# A nanobody against GDP-mannose pyrophosphatase

The target was GDP-mannose pyrophosphatase from Gammaproteobacteria: MKKKLTAADMHDPQVIAETPWFSMRKVGIDVAPGERRDFYSIHYPRPAVGIVAIQDEKVLLIRHYRYLIDKVVWAIPSGGVDEGEDPAVAALRELREETGWQAQRVEEIIRFNPSYGSSDQLFITWLATGLHWVGMDADQDEVMETGWFTFDEINQLIARGEMPDGLSLVPLLQLMAQRRSGSLTA

The starting nanobody, numbered sequentially along its chain, was: QVQLVESGGGLAKPGGSLRLSCVATGTIDRIGRMGWYRQAPGKDRELVAEIGTLGNINYADSVKGRFTISRDDAKNAVYLQMSDLKSEDTAVYYCNIITTSRRGGKDYAYAYWGQGTRVTVSS

All structures and binding effects described here were predicted by computer rather than measured.

## CDR3 and the target strand

The first step was Tyr108Arg/Ala111Ser, in the binder's CDR3. Tyr108 lay against Arg105 and Glu107 on a target strand, and Ala111 hydrogen-bonded backbone to backbone with target Gln104. In summary, the pair was a large predicted setback. No reliable binding arrangement emerged. A positive charge beside target Arg105 may have been unfavorable, but the changes were not separated.

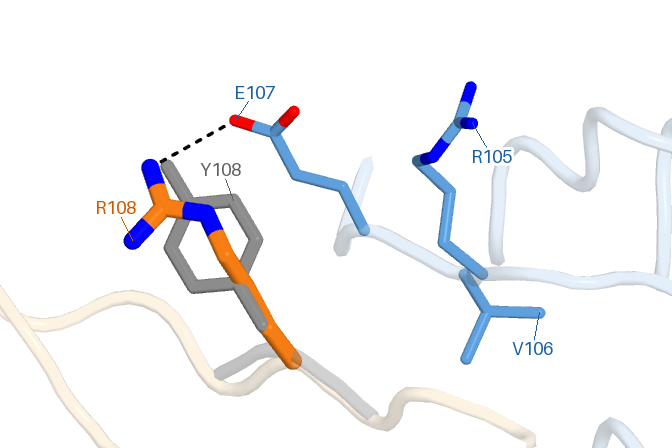
Tyr108Arg near target Arg105, Val106 and Glu107, with the old side chain gray, the new one orange and target residues blue. Dashes in these pictures mark polar contacts in a single prediction; the description keeps to bonds found in a majority of the models.

Lys106Tyr/Tyr108Lys replaced the same tyrosine, together with a CDR3 lysine that formed a salt bridge with target Glu107. The predicted outcome for engagement of the target was a large loss. The complex again could not be modelled with confidence, so exchanging the positions of ring and charge apparently did not preserve their roles.

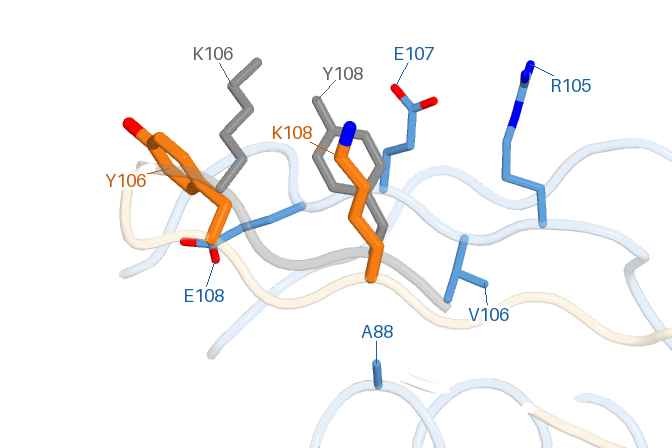
Lys106Tyr/Tyr108Lys beside the target stretch from Arg105 to Glu108.

Tyr108Arg/Tyr110Phe altered the CDR3 tyrosines that rested on target Arg105. In simulations, this variant was predicted to bind far less favorably than the parent sequence. Phe110 kept that contact, but Arg108 retained only target Glu107, and binder Lys106 lost its salt bridge. An aromatic ring can lie flat against an arginine, whereas another arginine tends to repel it, making position 108 the likelier cause.

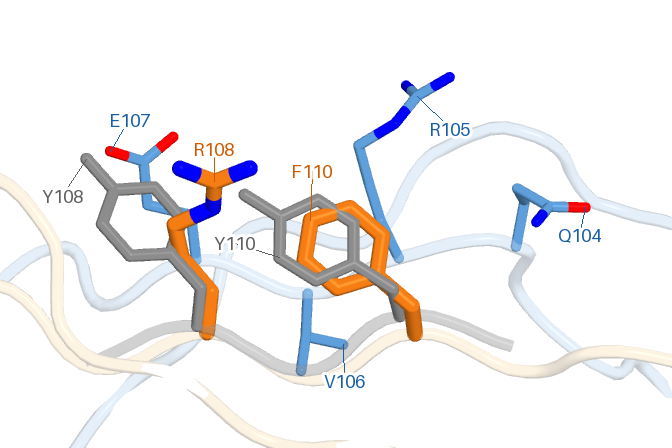
Tyr108Arg/Tyr110Phe near target Gln104, Arg105 and Glu107.

## Around the target helix

Thr53Ser/Thr100Lys changed a CDR2 residue that grazed target Gly84 and a CDR3 residue that grazed target Asp86 and Val89, near the start of a helix. Overall, it was a predicted setback. Ser53 remained peripheral, while Lys100 pressed against Asp86 and Val89 without forming a salt bridge. Binder Asp107 lost its backbone hydrogen bond to target Glu108, so the longer side chain may have displaced CDR3.

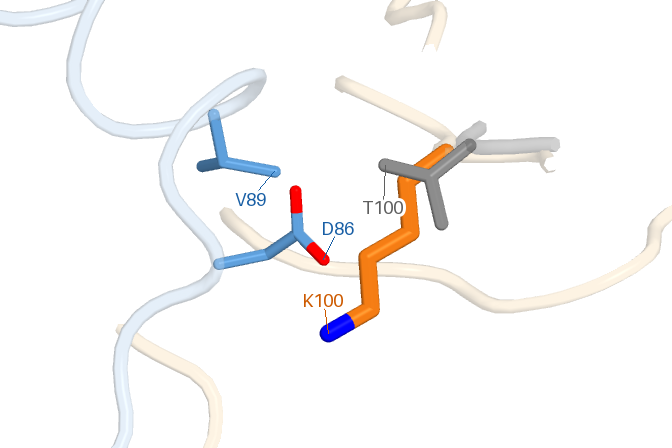
Thr100Lys beside target Asp86 and Val89.

Ala109Gly removed a CDR3 methyl group that touched Ala88 of the target helix, from a residue whose backbone paired with target Val106. The computed outcome was improved engagement. Gly109 kept the backbone bond, and framework Trp113 gained a hydrogen bond to target Gln102. Space here was probably tight enough that even a methyl hindered the loop from settling. This variant became the parent sequence.

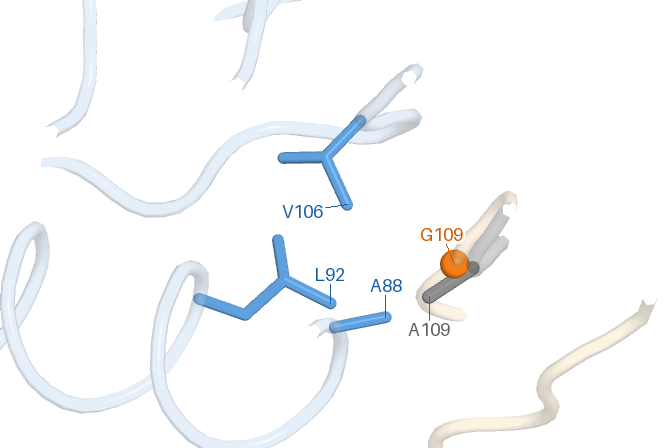
Ala109Gly among target Ala88, Leu92 and Val106.

Leu54Arg/Gly109Glu replaced a CDR2 leucine lying against target Glu83 and Gly84, and the glycine paired with target Val106. The variant was computed to bind far less favorably than the parent sequence. It yielded no dependable complex. Glutamate plausibly crowded the helix, although Arg54 may have contributed.

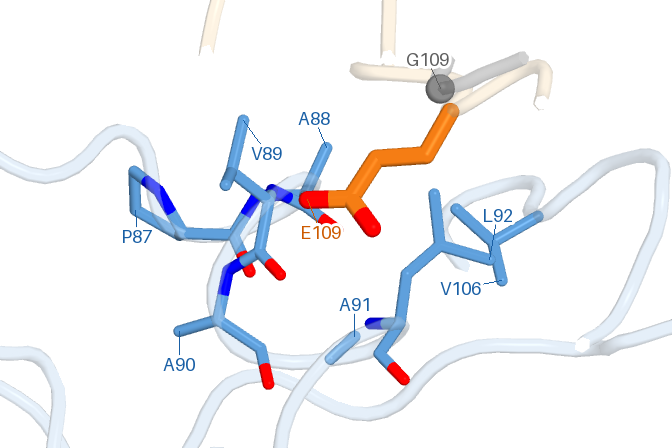
Gly109Glu, overlaid on the parent's pose, near target Ala88, Leu92 and Val106.

## The strand and its neighboring surfaces

Tyr108Leu changed only the CDR3 ring that spanned target Arg105 and Glu107. On balance, this was a predicted setback. Leucine touched Glu107 but not Arg105, and binder Trp113 lost its hydrogen bond to target Gln102. Hydrophobicity alone seemed insufficient at a position suited to a broad, flat side chain.

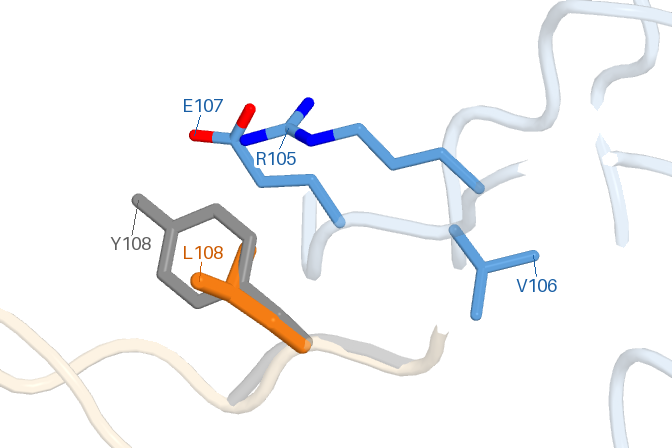
Tyr108Leu beside target Arg105, Val106 and Glu107.

Next came Arg33Leu/Asp107Gly. In CDR1, Arg33 formed a salt bridge with target Glu85 but sat near the like charge of target Arg93. In CDR3, Asp107 bridged to target Arg111 and touched target Trp126, but lay close to acidic target Glu108. The predicted outcome for engagement was an improvement. Leu33 rested on target Val89, Gly107 kept the backbone bonding to Glu108, and binder Arg102 gained a salt bridge with that glutamate. Relief of repulsion may have outweighed the lost ion pairs. Both changes entered the parent sequence.

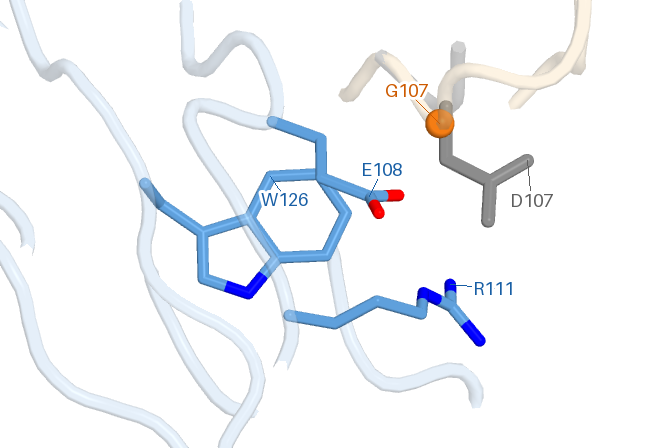
Asp107Gly near target Glu108, Arg111 and Trp126.

Leu33Tyr/Ala111Ser altered the binder residues touching target Val89 and pairing with the backbone of target Gln104, respectively. In simulations, the variant was predicted to bind less favorably than the parent sequence. Tyr33 additionally reached target Arg93, and Ser111 added a hydrogen bond to target Gln102. However, binder Thr53 lost its hydrogen bond to the backbone of target Gly84, and binder Leu54 left target Glu83. The local gains may have come at the cost of shifting CDR2.

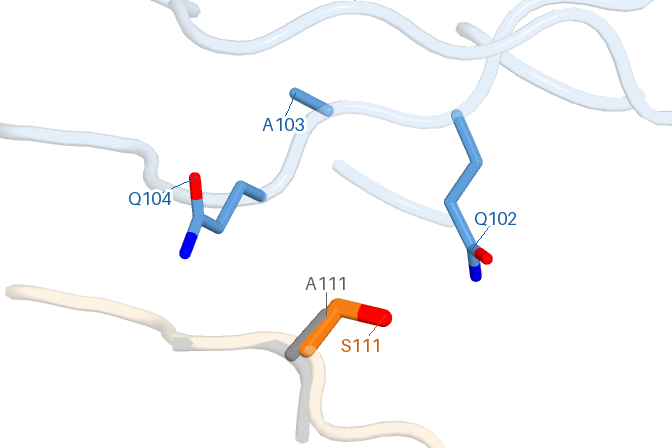
Ala111Ser beside target Gln102, Ala103 and Gln104.

Gly32Thr/Tyr110Trp enlarged a CDR1 residue that skimmed target Val89 and a CDR3 ring lying on target Arg105. Taken together, the changes were a large predicted setback. Thr32 made only glancing contact with target Asp86 and Val89, and Trp110 stayed on Arg105. The same CDR2 contacts disappeared, as did a hydrogen bond from binder Asn96 to target Gln102. Added bulk at either position could have tilted the binder.

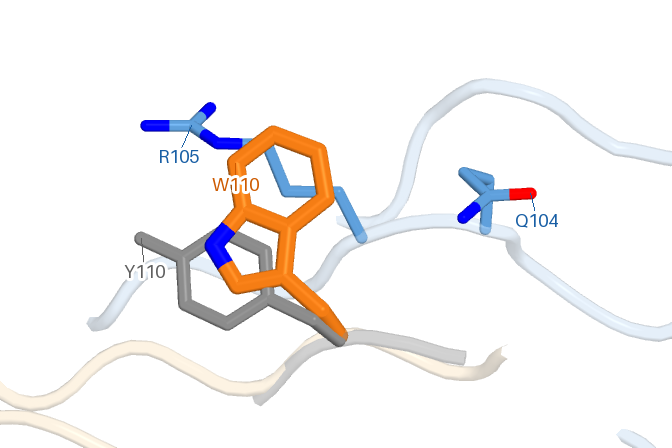
Tyr110Trp near target Gln104 and Arg105.

## CDR2 and the acidic target loop

Asn56Lys/Ser101Thr changed residues in CDR2 and CDR3 that had no persistent contact with the target. The modelled outcome was better engagement. Lys56 formed a salt bridge with target Asp82, while Thr101 remained out of contact. A long, positive side chain reaching this acidic loop was the likelier explanation, though it was not tested alone. Both changes were carried forward.

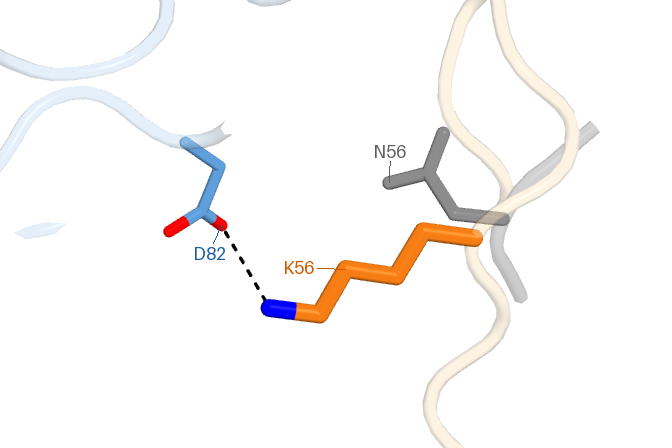
Asn56Lys beside target Asp82.

Leu54Glu put a negative charge on the CDR2 residue resting against target Glu83 and Gly84. The variant was computed to bind about as favorably as the parent sequence, which was retained. Glu54 kept contact with Gly84 but not Glu83, suggesting that the leucine's contact with Glu83 contributed little.

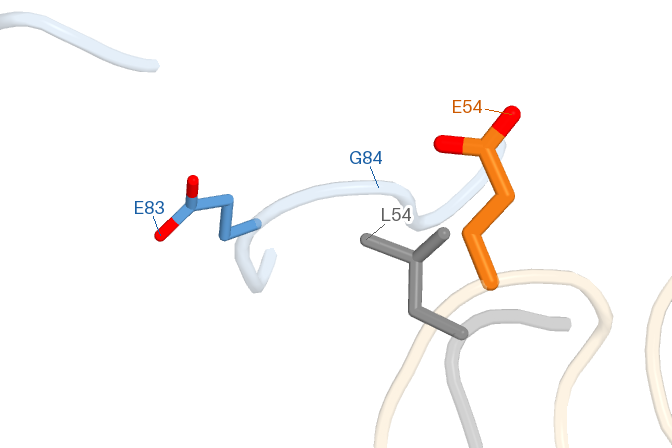
Leu54Glu near target Glu83 and Gly84.

## CDR3 along the strand edge

Gly107Ser/Gly109Arg added side chains to the binder glycines whose backbones bonded to target Glu108 and Val106. In summary, this was a large predicted setback. No trustworthy docking was obtained. Crowding at position 109 would fit the results with alanine and glutamate, but an effect of Ser107 could not be excluded.

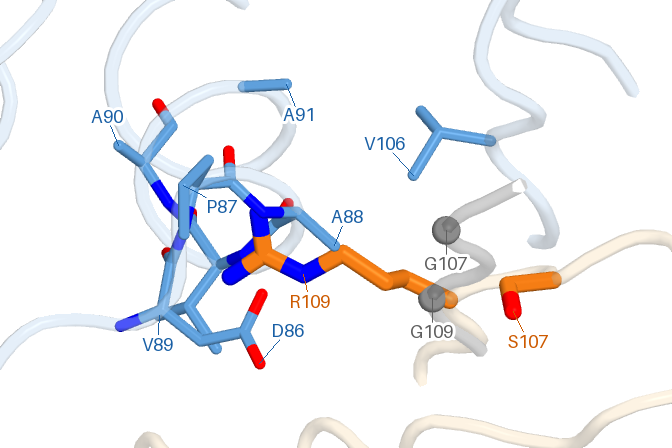
Gly107Ser/Gly109Arg, overlaid on the parent's pose, near target Ala88, Val89 and Val106.

Gly107Asp restored the original residue where the binder's backbone met target Glu108. The predicted outcome for engagement was a loss. Aspartate regained its salt bridge with target Arg111 and its contact with target Trp126, but again sat near Glu108, which lost its salt bridge with binder Arg102. This single reversal supported glycine in its own right, probably because it left Glu108 free of a repelling neighbor.

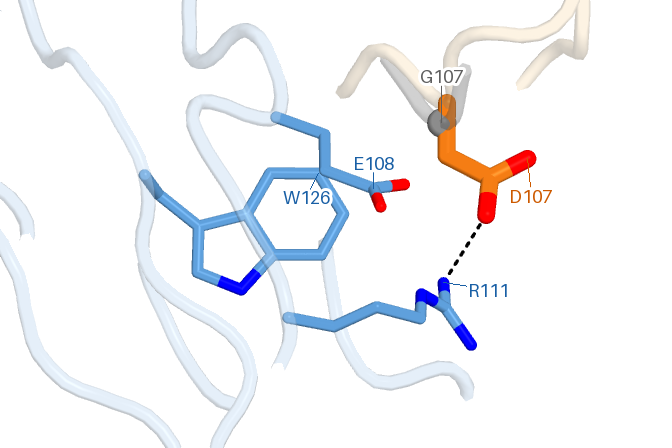
Gly107Asp among target Glu108, Arg111 and Trp126.

Lys106Pro/Tyr108Asn replaced the binder's salt-bridge partner for target Glu107 and the ring covering target Arg105 and Glu107. In simulations, the variant was predicted to bind far less favorably than the parent sequence. Pro106 touched target Glu108, and Asn108 reached only Glu107. Glu108 also lost its salt bridge with binder Arg102 and some of its bonding to the backbone of binder Gly107. Proline may have distorted the loop, compounding the loss of the ring.

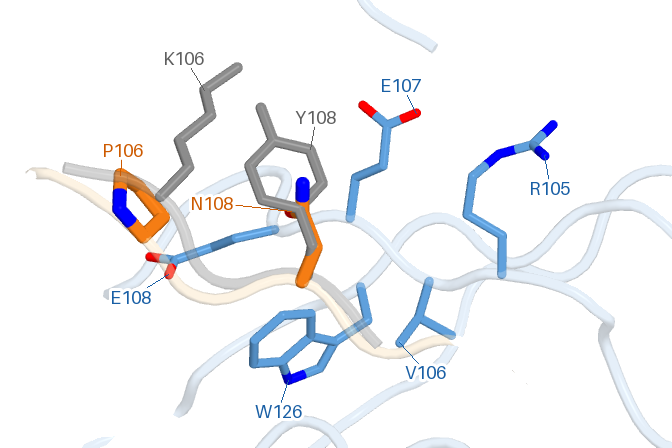
Lys106Pro/Tyr108Asn near target Arg105, Glu107, Glu108 and Trp126.

Tyr110Phe removed only the hydroxyl from a CDR3 ring lying on target Arg105. Overall, it was predicted to be neutral, and the parent sequence stood. Phenylalanine preserved the contact, so the hydroxyl appeared dispensable. This also pointed to Tyr108Arg as the source of the loss when the two were combined.

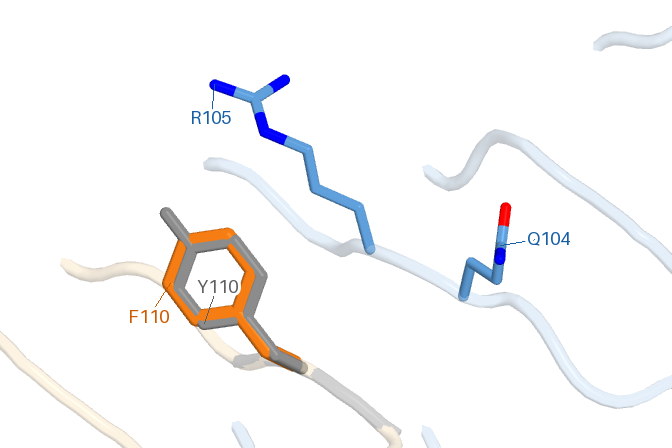
Tyr110Phe beside target Gln104 and Arg105.

## The assembled interface

The best design carried Arg33Leu/Asn56Lys/Ser101Thr/Asp107Gly/Ala109Gly and was predicted to bind far more favorably than the starting nanobody, with a confidently modelled interface.

Its sequence was: QVQLVESGGGLAKPGGSLRLSCVATGTIDRIGLMGWYRQAPGKDRELVAEIGTLGKINYADSVKGRFTISRDDAKNAVYLQMSDLKSEDTAVYYCNIITTTRRGGKGYGYAYWGQGTRVTVSS

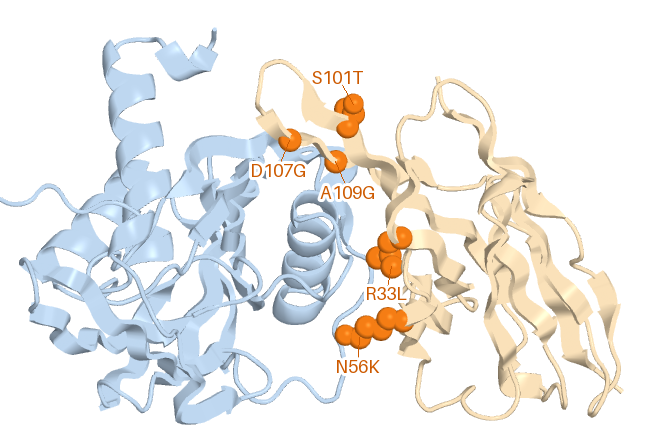
The whole final complex, with the target pale blue, the binder pale orange and side chains that differ from the start as orange spheres.

The predictions favored a CDR3 that paired its backbone, at positions 107, 109 and 111, with target Glu108, Val106 and Gln104. Glycine was preferred at 107 and 109. Target Arg105 was best covered by aromatic rings: tyrosine at binder position 108, and tyrosine or phenylalanine at 110.

Around this core, the favored design placed positive residues opposite target acids: Arg30 with Asp86, Lys56 with Asp82, Arg102 with Glu108 and Lys106 with Glu107. Binder Leu33 and Ile98 covered Val89 and Leu92 of the target helix. Binder Tyr37 and Glu50 held target Arg96, and binder Trp113 met target Gln102 and His132, although these supporting residues were never varied.

The predictions argued against side chains at binder position 109, an acid at 107 and loss of the ring at 108. Less certainly, because the changes came in pairs, they disfavored added bulk at 32, 33, 100 or 110. New contacts tended not to help when they came with the loss of existing ones in CDR2 or along the target strand.